# Editing a nanobody against an anti-sigma factor antagonist

The target is an anti-sigma factor antagonist from Fusobacteriota, possibly a single domain of the full protein.

Target sequence: MLEKEIVNNRVIVSIDMDFTIQEARELKREMKIWEAEDIINVVLDMSRVKYIDSSAIGVLVTLLKYTKKQNGSLKLYSVGDDVMRILKLVNLVSFFDITDKLE

Starting nanobody (VHH): QVQLQESGGGLVQAGGSLRLSCAASGSTLRGYIVGWYRQAPGKEREQVAGILPNGLAYYADSVKGRFTISRDNDTVYLQMNSLKPEDTAVYYCAAILLDSRGRRIGPLYWGQGTQVTVSS

A model of the two together, with the target as the first chain:
């Protein structure tokens, strides 16, 4: 399942090799917990992710809207070339804070 | 194979509205991510809106609040309100299928475009 690390109001989630419907469903469940616990800063560790599908993209957009509404942040950490190409094809790169450095 | 055809373009005065349609023939748009793009003469093509298979939509800042993308199984729509002269462009729809079972990225299909002209 998803590995996660919570410190204060920030969570770091490590995603497996594929980010598809199963991982998307788990993240949606976690969002309900995060809303209740005032977690507003989300980092997705994408270093192991080789592929994303439309379900994953849907969760990414939902997370982006959630964190913006809460005045928090969403960061996509260590996005590989294959995932970056998909994000470019659907023209979503500029919507996300994509970084190779965590603070 | 997906063949896309845009319709609904035309000439409209500033402040007016138009509704564009993107229809597929030979297949359905069910499961596809669909986007609307535009290109004015001498400028780069830019996406104005996109919609996921589940109906979740996203927009460029330049059109947010004025344009609404929506879909049914075979047709994607772009409602354009409060049109400005700078919205003048050829508008294209594009569709792509991401197949999670085979880890395959399908081809990106483009329509031929429909002209939108907004006069002041």
């Amino acid at each position: 399942m998803l590995e996660k690390e919570i410190v204060n109001n920030r969570v770091i989630v490590s995603i497996d090799m594929d980010f598809t419907i199963q991982e998307a469903r788990e993240l949606k469940r976690e969002m309900k917990i995060w809303e209740a616990e005032d977690i507003i800063n989300v980092v997705l560790d994408m270093s192991r992710v080789k592929y994303i599908d439309s379900s994953a993209i849907g969760v990414l957009v939902t997370l982006l809207k959630y964190t913006k509404k809460q005045n928090g942040s969403l960061k996509l950490y260590s996005v590989g070339d294959d995932v970056m190409r998909i994000l470019k094809l659907v023209n979503l790169v500029s919507f996300f804070d994509i970084t190779d450095k965590l603070e | 194979q997906v063949q896309l055809q845009e319709s609904g373009g035309g000439l409209v005065q500033a402040g007016g509205s138009l509704r564009l349609s993107c229809a597929a023939s030979g297949s359905t748009l069910r499961g596809y991510i669909v986007g609307w793009y535009r290109q004015a003469p001498g400028k780069e093509r830019e996406q104005v809106a996109g919609i996921l298979p589940n109906g979740l939509a996203y927009y460029a800042d330049s059109v947010k609040g004025r344009f609404t993308i929506s879909r049914d199984n075979d047709t994607v729509y772009l409602q354009m309100n409060s049109l400005k002269p700078e919205d003048t462009a050829v508008y294209y729809c594009a569709a792509i299928l991401l197949d999670s079972r085979g880890r395959r990225i399908g081809p990106l299909y483009w329509g031929q475009g429909t002209q939108v002209t907004v006069s002041s």

The site combines target helices, spanning S54 to K65 and R85 to F95, with the loop residues D18, Y51, I52, D53 and N91. Numbering is sequential along each chain, with no antibody scheme applied.

All structures here are modelled, and every verdict on binding is a prediction drawn from them, not a measurement. Each design edits the incumbent, the best nanobody so far, and is compared with it.

## L56V and R103I

What happens when CDR2's L56 shrinks to valine and CDR3's R103 becomes isoleucine?

The modelled interaction gets much weaker, with no reliable placement of the nanobody. L56 originally rests against target G58 and V61, while R103 lies along target Y51 and forms a salt bridge with target D18. Lost reach or lost charge could be responsible. The starting design stays.

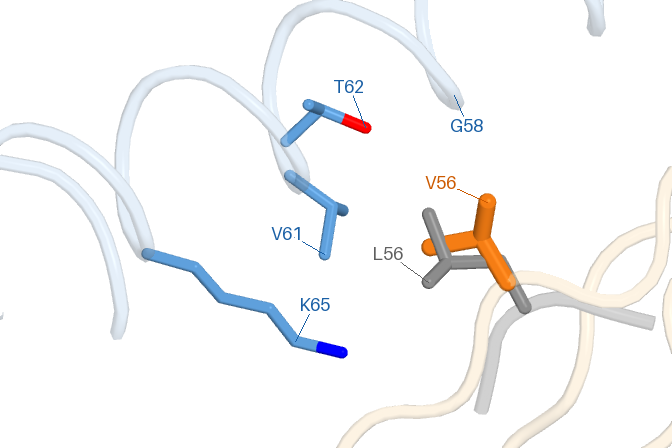
L56V near target G58, V61, T62 and K65, with the old side chain gray, the new one orange and target residues blue. In every panel, a dashed line is a polar contact in that particular model; the text goes by what most predictions agree on, which may be fewer bonds.

## L98F

How does phenylalanine fare at position 98 in CDR3?

It makes a far poorer predicted binder, without a dependable pose, and is dropped. L98 fits against target D53 and I86, where a broad, rigid ring may lack room.

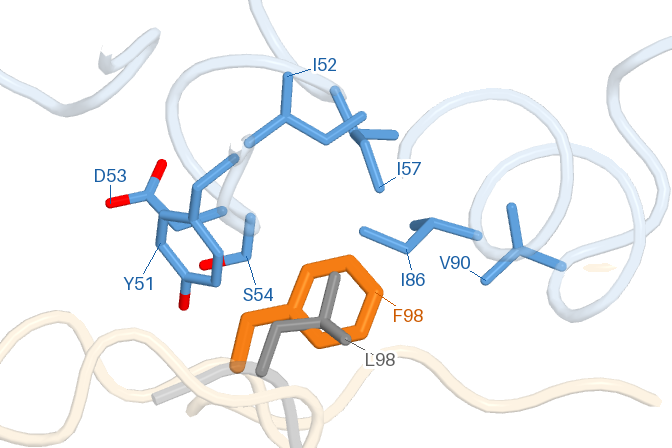
L98F with target residues including D53, S54 and I86.

## L52M and S100M

What follows from methionines at 52 in CDR2 and 100 in CDR3?

Predicted binding falls sharply, and the complex becomes uncertain. In the incumbent, which stays, L52 touches target I57 and S100 hydrogen-bonds to target D53. Methionine is still hydrophobic but lacks leucine's branch and serine's hydroxyl; either loss might matter.

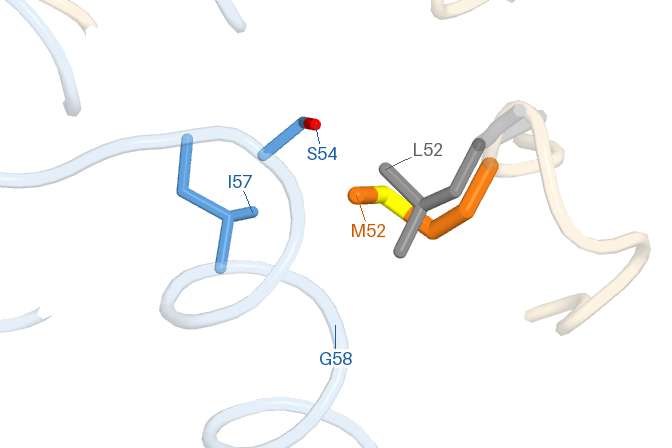
L52M beside target S54, I57 and G58.

## I33V

What does trimming one carbon from CDR1's I33 do?

The modelled interaction is much weaker, so isoleucine stays. I33 contacts target S54 and V90, and valine may be too short to fill that space, though no trustworthy pose emerges to confirm this.

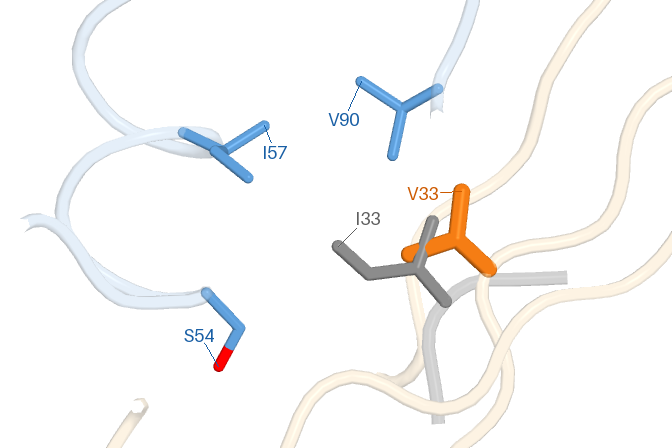
I33V among target S54, I57 and V90.

## R103K and R104K

How do lysines compare with this pair of CDR3 arginines?

They give a better predicted binder, the new incumbent. K103 preserves the salt bridge to target D18 and the contact with target Y51, and K104's backbone still hydrogen-bonds to Y51. These unchanged contacts do not explain the gain.

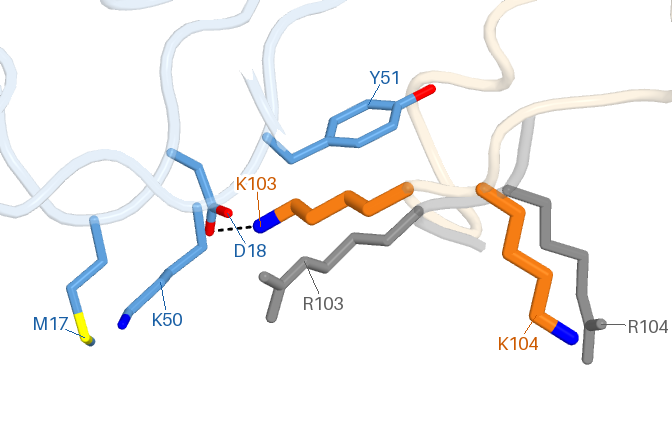
R103K and R104K near target M17, D18, K50 and Y51.

## D99S

What if CDR3's D99 gives up its charge for serine?

Predicted binding holds about level, and the incumbent stays. The hydrogen bond to target Y51 uses the binder's backbone and survives. Nearby, binder L98 gains a backbone hydrogen bond with target S54 but leaves target I86, and binder S100 sits less snugly against target D53. These shifts may cancel.

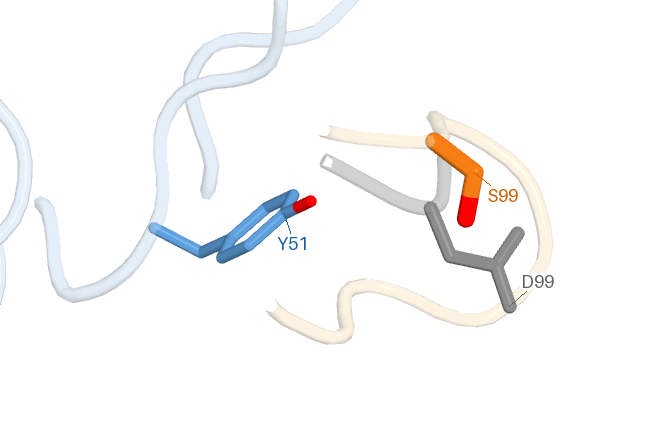
D99S beside target Y51.

## S100V

How does valine do in place of CDR3's S100?

The design is a much poorer predicted binder and is discarded. Valine still touches target D53 but cannot hydrogen-bond to it. A nonpolar group probably deprives that carboxylate of a valuable partner.

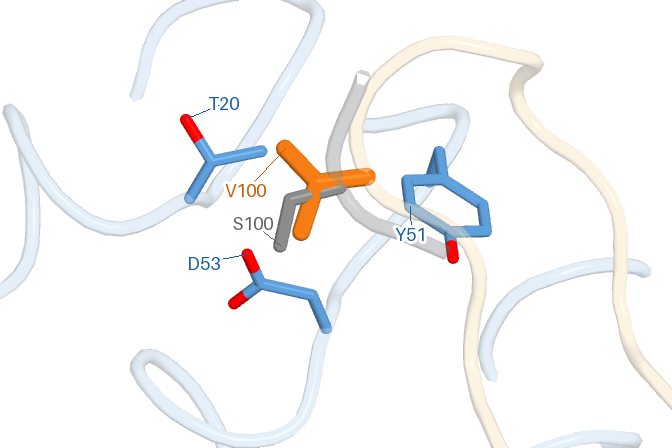
S100V near target T20, Y51 and D53.

## L56I, I96V and D99S

What comes of isoleucine at 56 in CDR2, with valine at 96 and serine at 99 in CDR3?

The modelled interaction gets stronger, and all three edits are carried forward. In the previous incumbent L56 meets only target V61, whereas I56 also covers target G58. V96 settles against target L89, where I96 only grazes L89 and V90. S99 keeps the backbone bond to target Y51. Closer hydrophobic packing is a plausible cause, but no single edit can be credited.

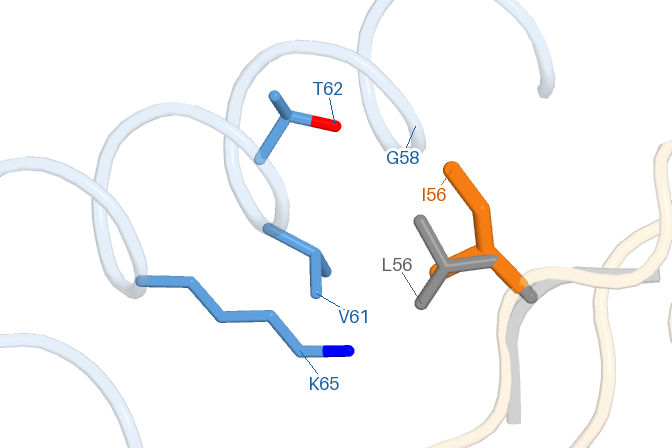
L56I beside target G58, V61, T62 and K65.

## I56V

What happens when CDR2's I56 is shortened to valine?

Predicted binding weakens, so I56 remains. Valine keeps target V61 but loses target G58. Glycine leaves a hollow on a helix surface, which the longer side chain probably fills better.

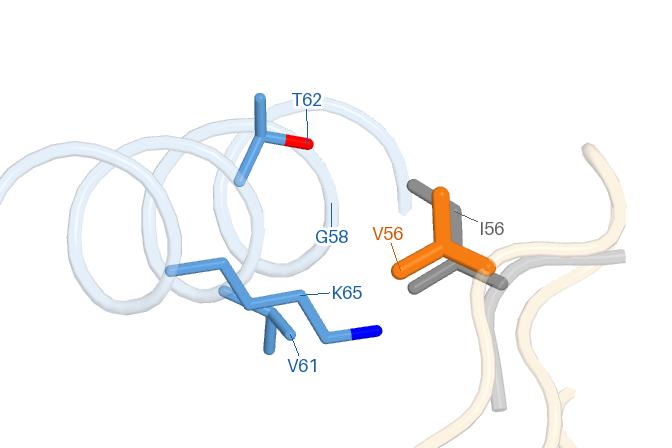
I56V beside target G58, V61, T62 and K65.

## Y58I

How does isoleucine compare with CDR2's Y58?

It yields a far poorer predicted binder and is not kept. Isoleucine retains target L92 and F95 and adds V61, but loses tyrosine's hydrogen bond to the backbone of target V90. Binder I33 also leaves target S54, and binder S100 and K104 lose their hydrogen bonds to target D53 and Y51. Tyrosine seems to help seat the whole interface.

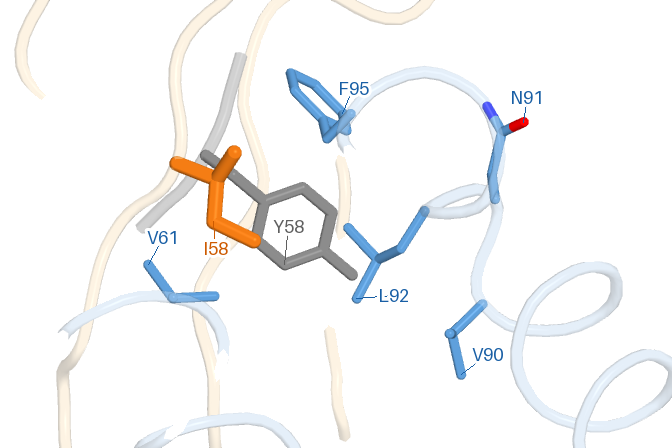
Y58I among target V61, V90, N91, L92 and F95.

## K104R

What does returning CDR3's position 104 to arginine do?

The modelled interaction gets weaker, and lysine stays. Both residues bond to target Y51 through their backbone, so the contacts leave this preference unexplained.

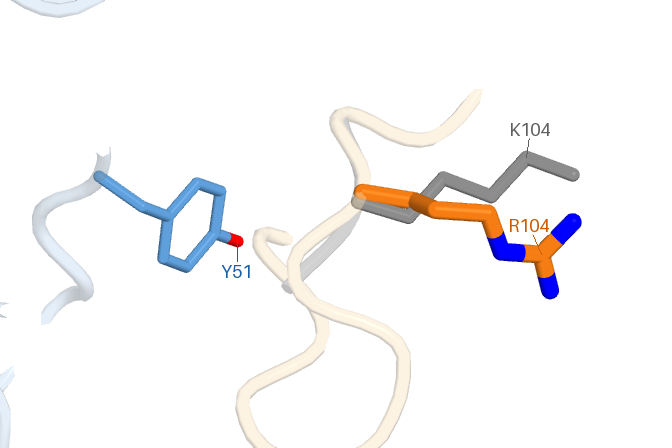
K104R beside target Y51.

## S99D, S100R and K103R

What if CDR3 takes aspartate at 99 and arginines at 100 and 103?

Predicted binding drops steeply, leaving the incumbent in place. R103 keeps target D18 and Y51, but R100 merely brushes target D53, despite their opposite charges. Binder positions 99 and 104 lose their hydrogen bonds to Y51, as does framework Y37 to target N91. Arginine's bulk at 100 may displace the loop, though the edits are not separated.

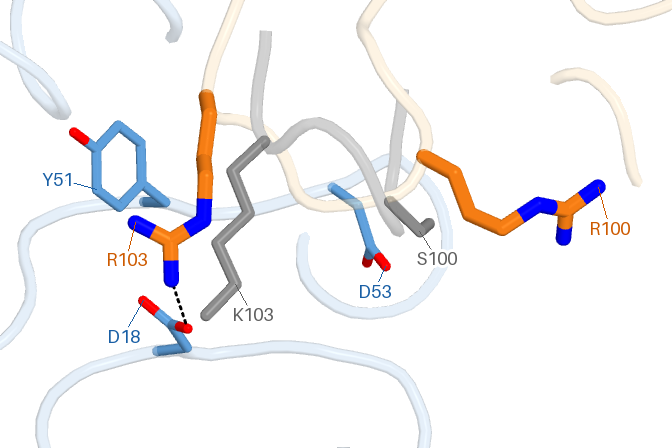
K103R and S100R near target D18, Y51 and D53.

## S100R and K103L

How does arginine at 100 fare alongside leucine at 103 in CDR3?

This is a much poorer predicted binder, with no credible pose, and both edits are dropped. They remove the hydroxyl that bonds to target D53 and the charge that pairs with target D18; either could account for the fall.

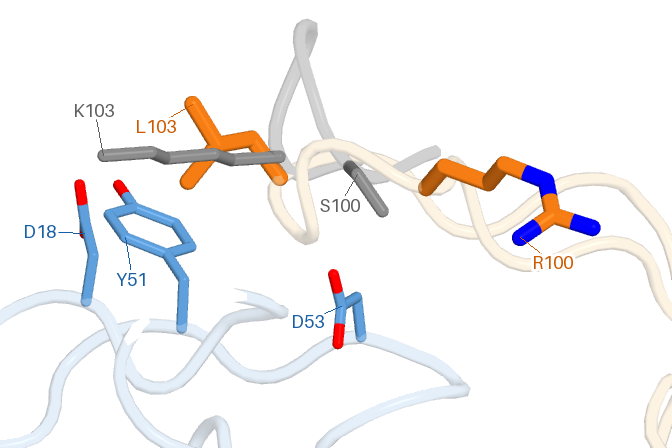
K103L and S100R near target D18, Y51 and D53.

## Y59R and S100V

What results from arginine at 59 in CDR2 with valine at 100 in CDR3?

The modelled interaction weakens greatly, and the incumbent holds. Either residue at 59 only skims target F95, while V100 again lacks the hydrogen bond to target D53. Binder A57 gains a backbone bond to target K65, and binder Y37 loses its bond to target N91. The earlier result for S100V alone suggests that valine is enough to explain this.

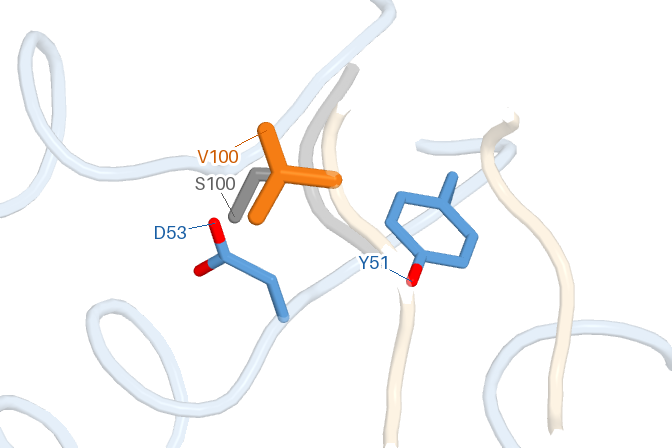
S100V beside target Y51 and D53.

## S99Y and S100N

What do tyrosine and asparagine do at these neighbouring CDR3 positions?

They leave a far poorer predicted binder that cannot be placed reliably, so the serines stay. S99 bonds to target Y51 through its backbone, and S100 bonds to target D53. Asparagine can donate hydrogen bonds too, but its length, or tyrosine's bulk, may not suit the loop.

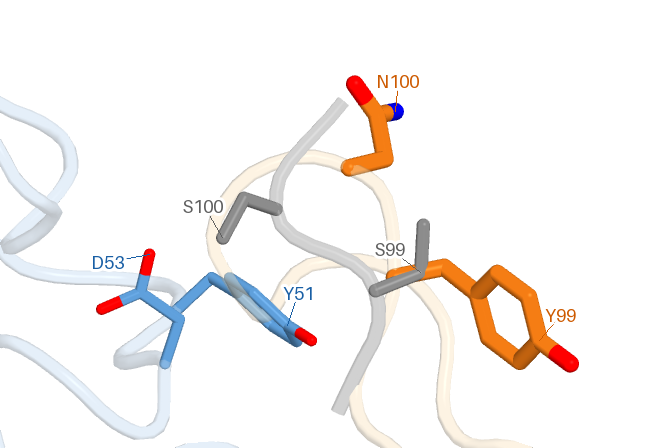
S100N and S99Y near target Y51 and D53, with the variant laid onto the earlier design's pose.

## L52G

What happens when glycine replaces CDR2's L52?

Predicted binding is much weaker, the pose is unresolved, and leucine is retained. Glycine removes the side chain that meets target I57, probably leaving a gap and loosening the loop.

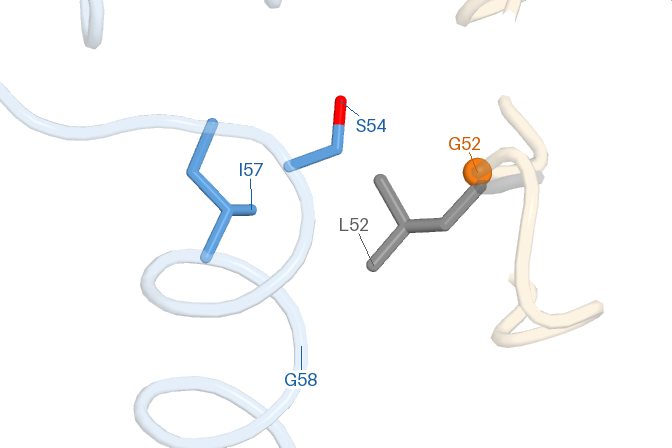
L52G near target S54, I57 and G58, with the variant laid onto the earlier design's pose.

## G102T

What does threonine do in place of CDR3's G102?

The modelled interaction gets stronger, making this the incumbent. Neither residue makes lasting contact with the target, so contacts cannot explain the gain. Threonine might restrict the loop's flexibility in a useful way.

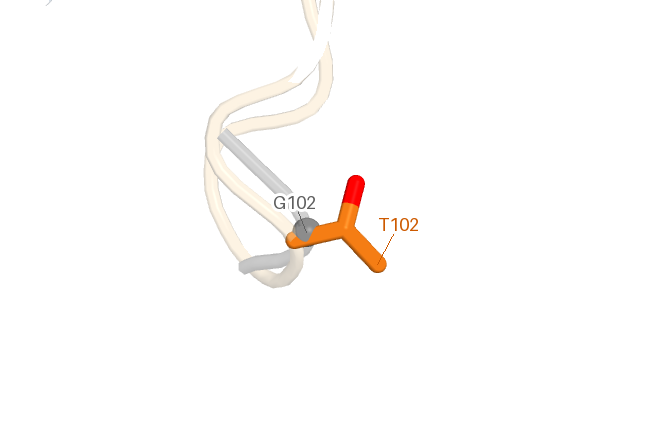
G102T, with no target residue close enough to be drawn.

## P53S and L108V

How do serine at 53 in CDR2 and valine at 108 in CDR3 fare together?

They make a poorer predicted binder and are set aside. The binder's close contacts from P53 to target S54 and from L108 to target L89 both become marginal. Binder I56 also loses target G58, although binder L98 gains a backbone bond with S54. Looser packing is a likely cause, with neither edit isolated.

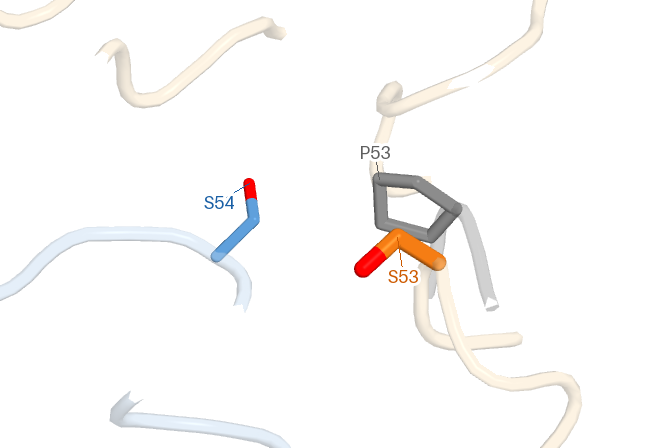
P53S beside target S54.

## S99V, K104R and L108F

What comes of valine, arginine and phenylalanine at these CDR3 positions?

The modelled interaction is far weaker, and none is adopted. V99 and R104 keep their backbone bonds to target Y51, and F108 still meets target L89, so the contacts do not account for the drop. K104R, unfavorable alone, may contribute.

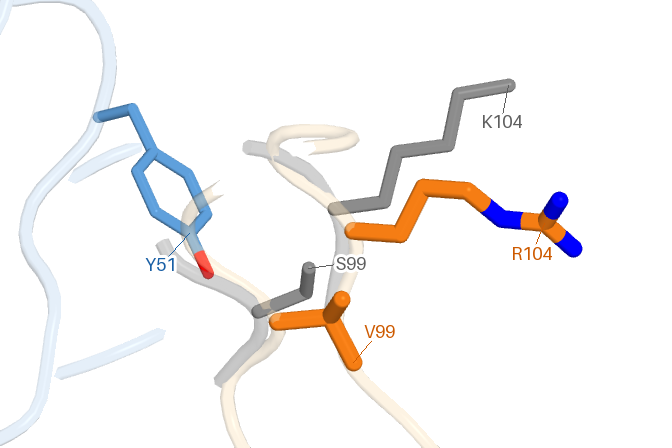
S99V and K104R beside target Y51.

## The resulting nanobody

The best design carries L56I, I96V, D99S, G102T, R103K and R104K. It is a far better predicted binder than the start, with a confidently modelled interface.

Final sequence: QVQLQESGGGLVQAGGSLRLSCAASGSTLRGYIVGWYRQAPGKEREQVAGILPNGIAYYADSVKGRFTISRDNDTVYLQMNSLKPEDTAVYYCAAVLLSSRTKKIGPLYWGQGTQVTVSS

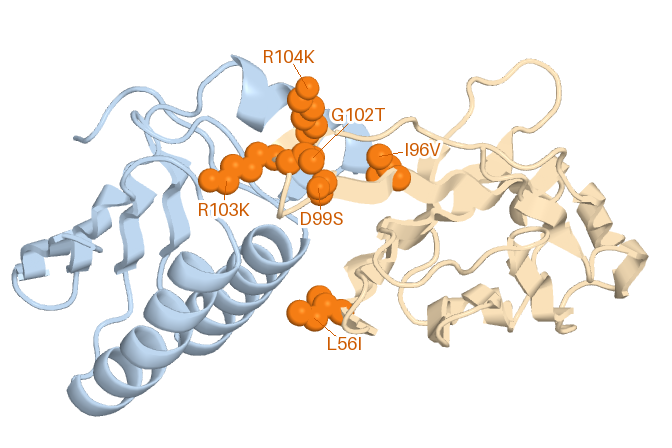
The final complex, with the target pale blue, the binder pale orange and side chains that differ from the start as orange spheres.

## What this target wants

Along the target's helices, the predictions favor closely fitted hydrophobic side chains: binder I33 against S54 and V90, L52 against I57, I56 over G58 and V61, and L98 against I86. Binder Y58 combines a ring for target L92 and F95 with a hydrogen bond to V90's backbone. Binder P53 at target S54, and V96 and L108 at target L89, belong to the favored design, though none is tested alone.

At the target's loops, the predictions favor polar partners. Binder S100 supplies a small hydroxyl for D53, and every design replacing it fares much worse. A positive residue at 103 pairs with target D18, while the backbones of 99 and 104 hold target Y51. Lysine at 104 and threonine at 102 are preferred for reasons the contacts do not reveal.

The predictions argue against shrinking binder positions 33, 52 or 56, putting phenylalanine at 98, or trading the hydrogen-bonding residues at 58 and 100 for purely hydrophobic ones.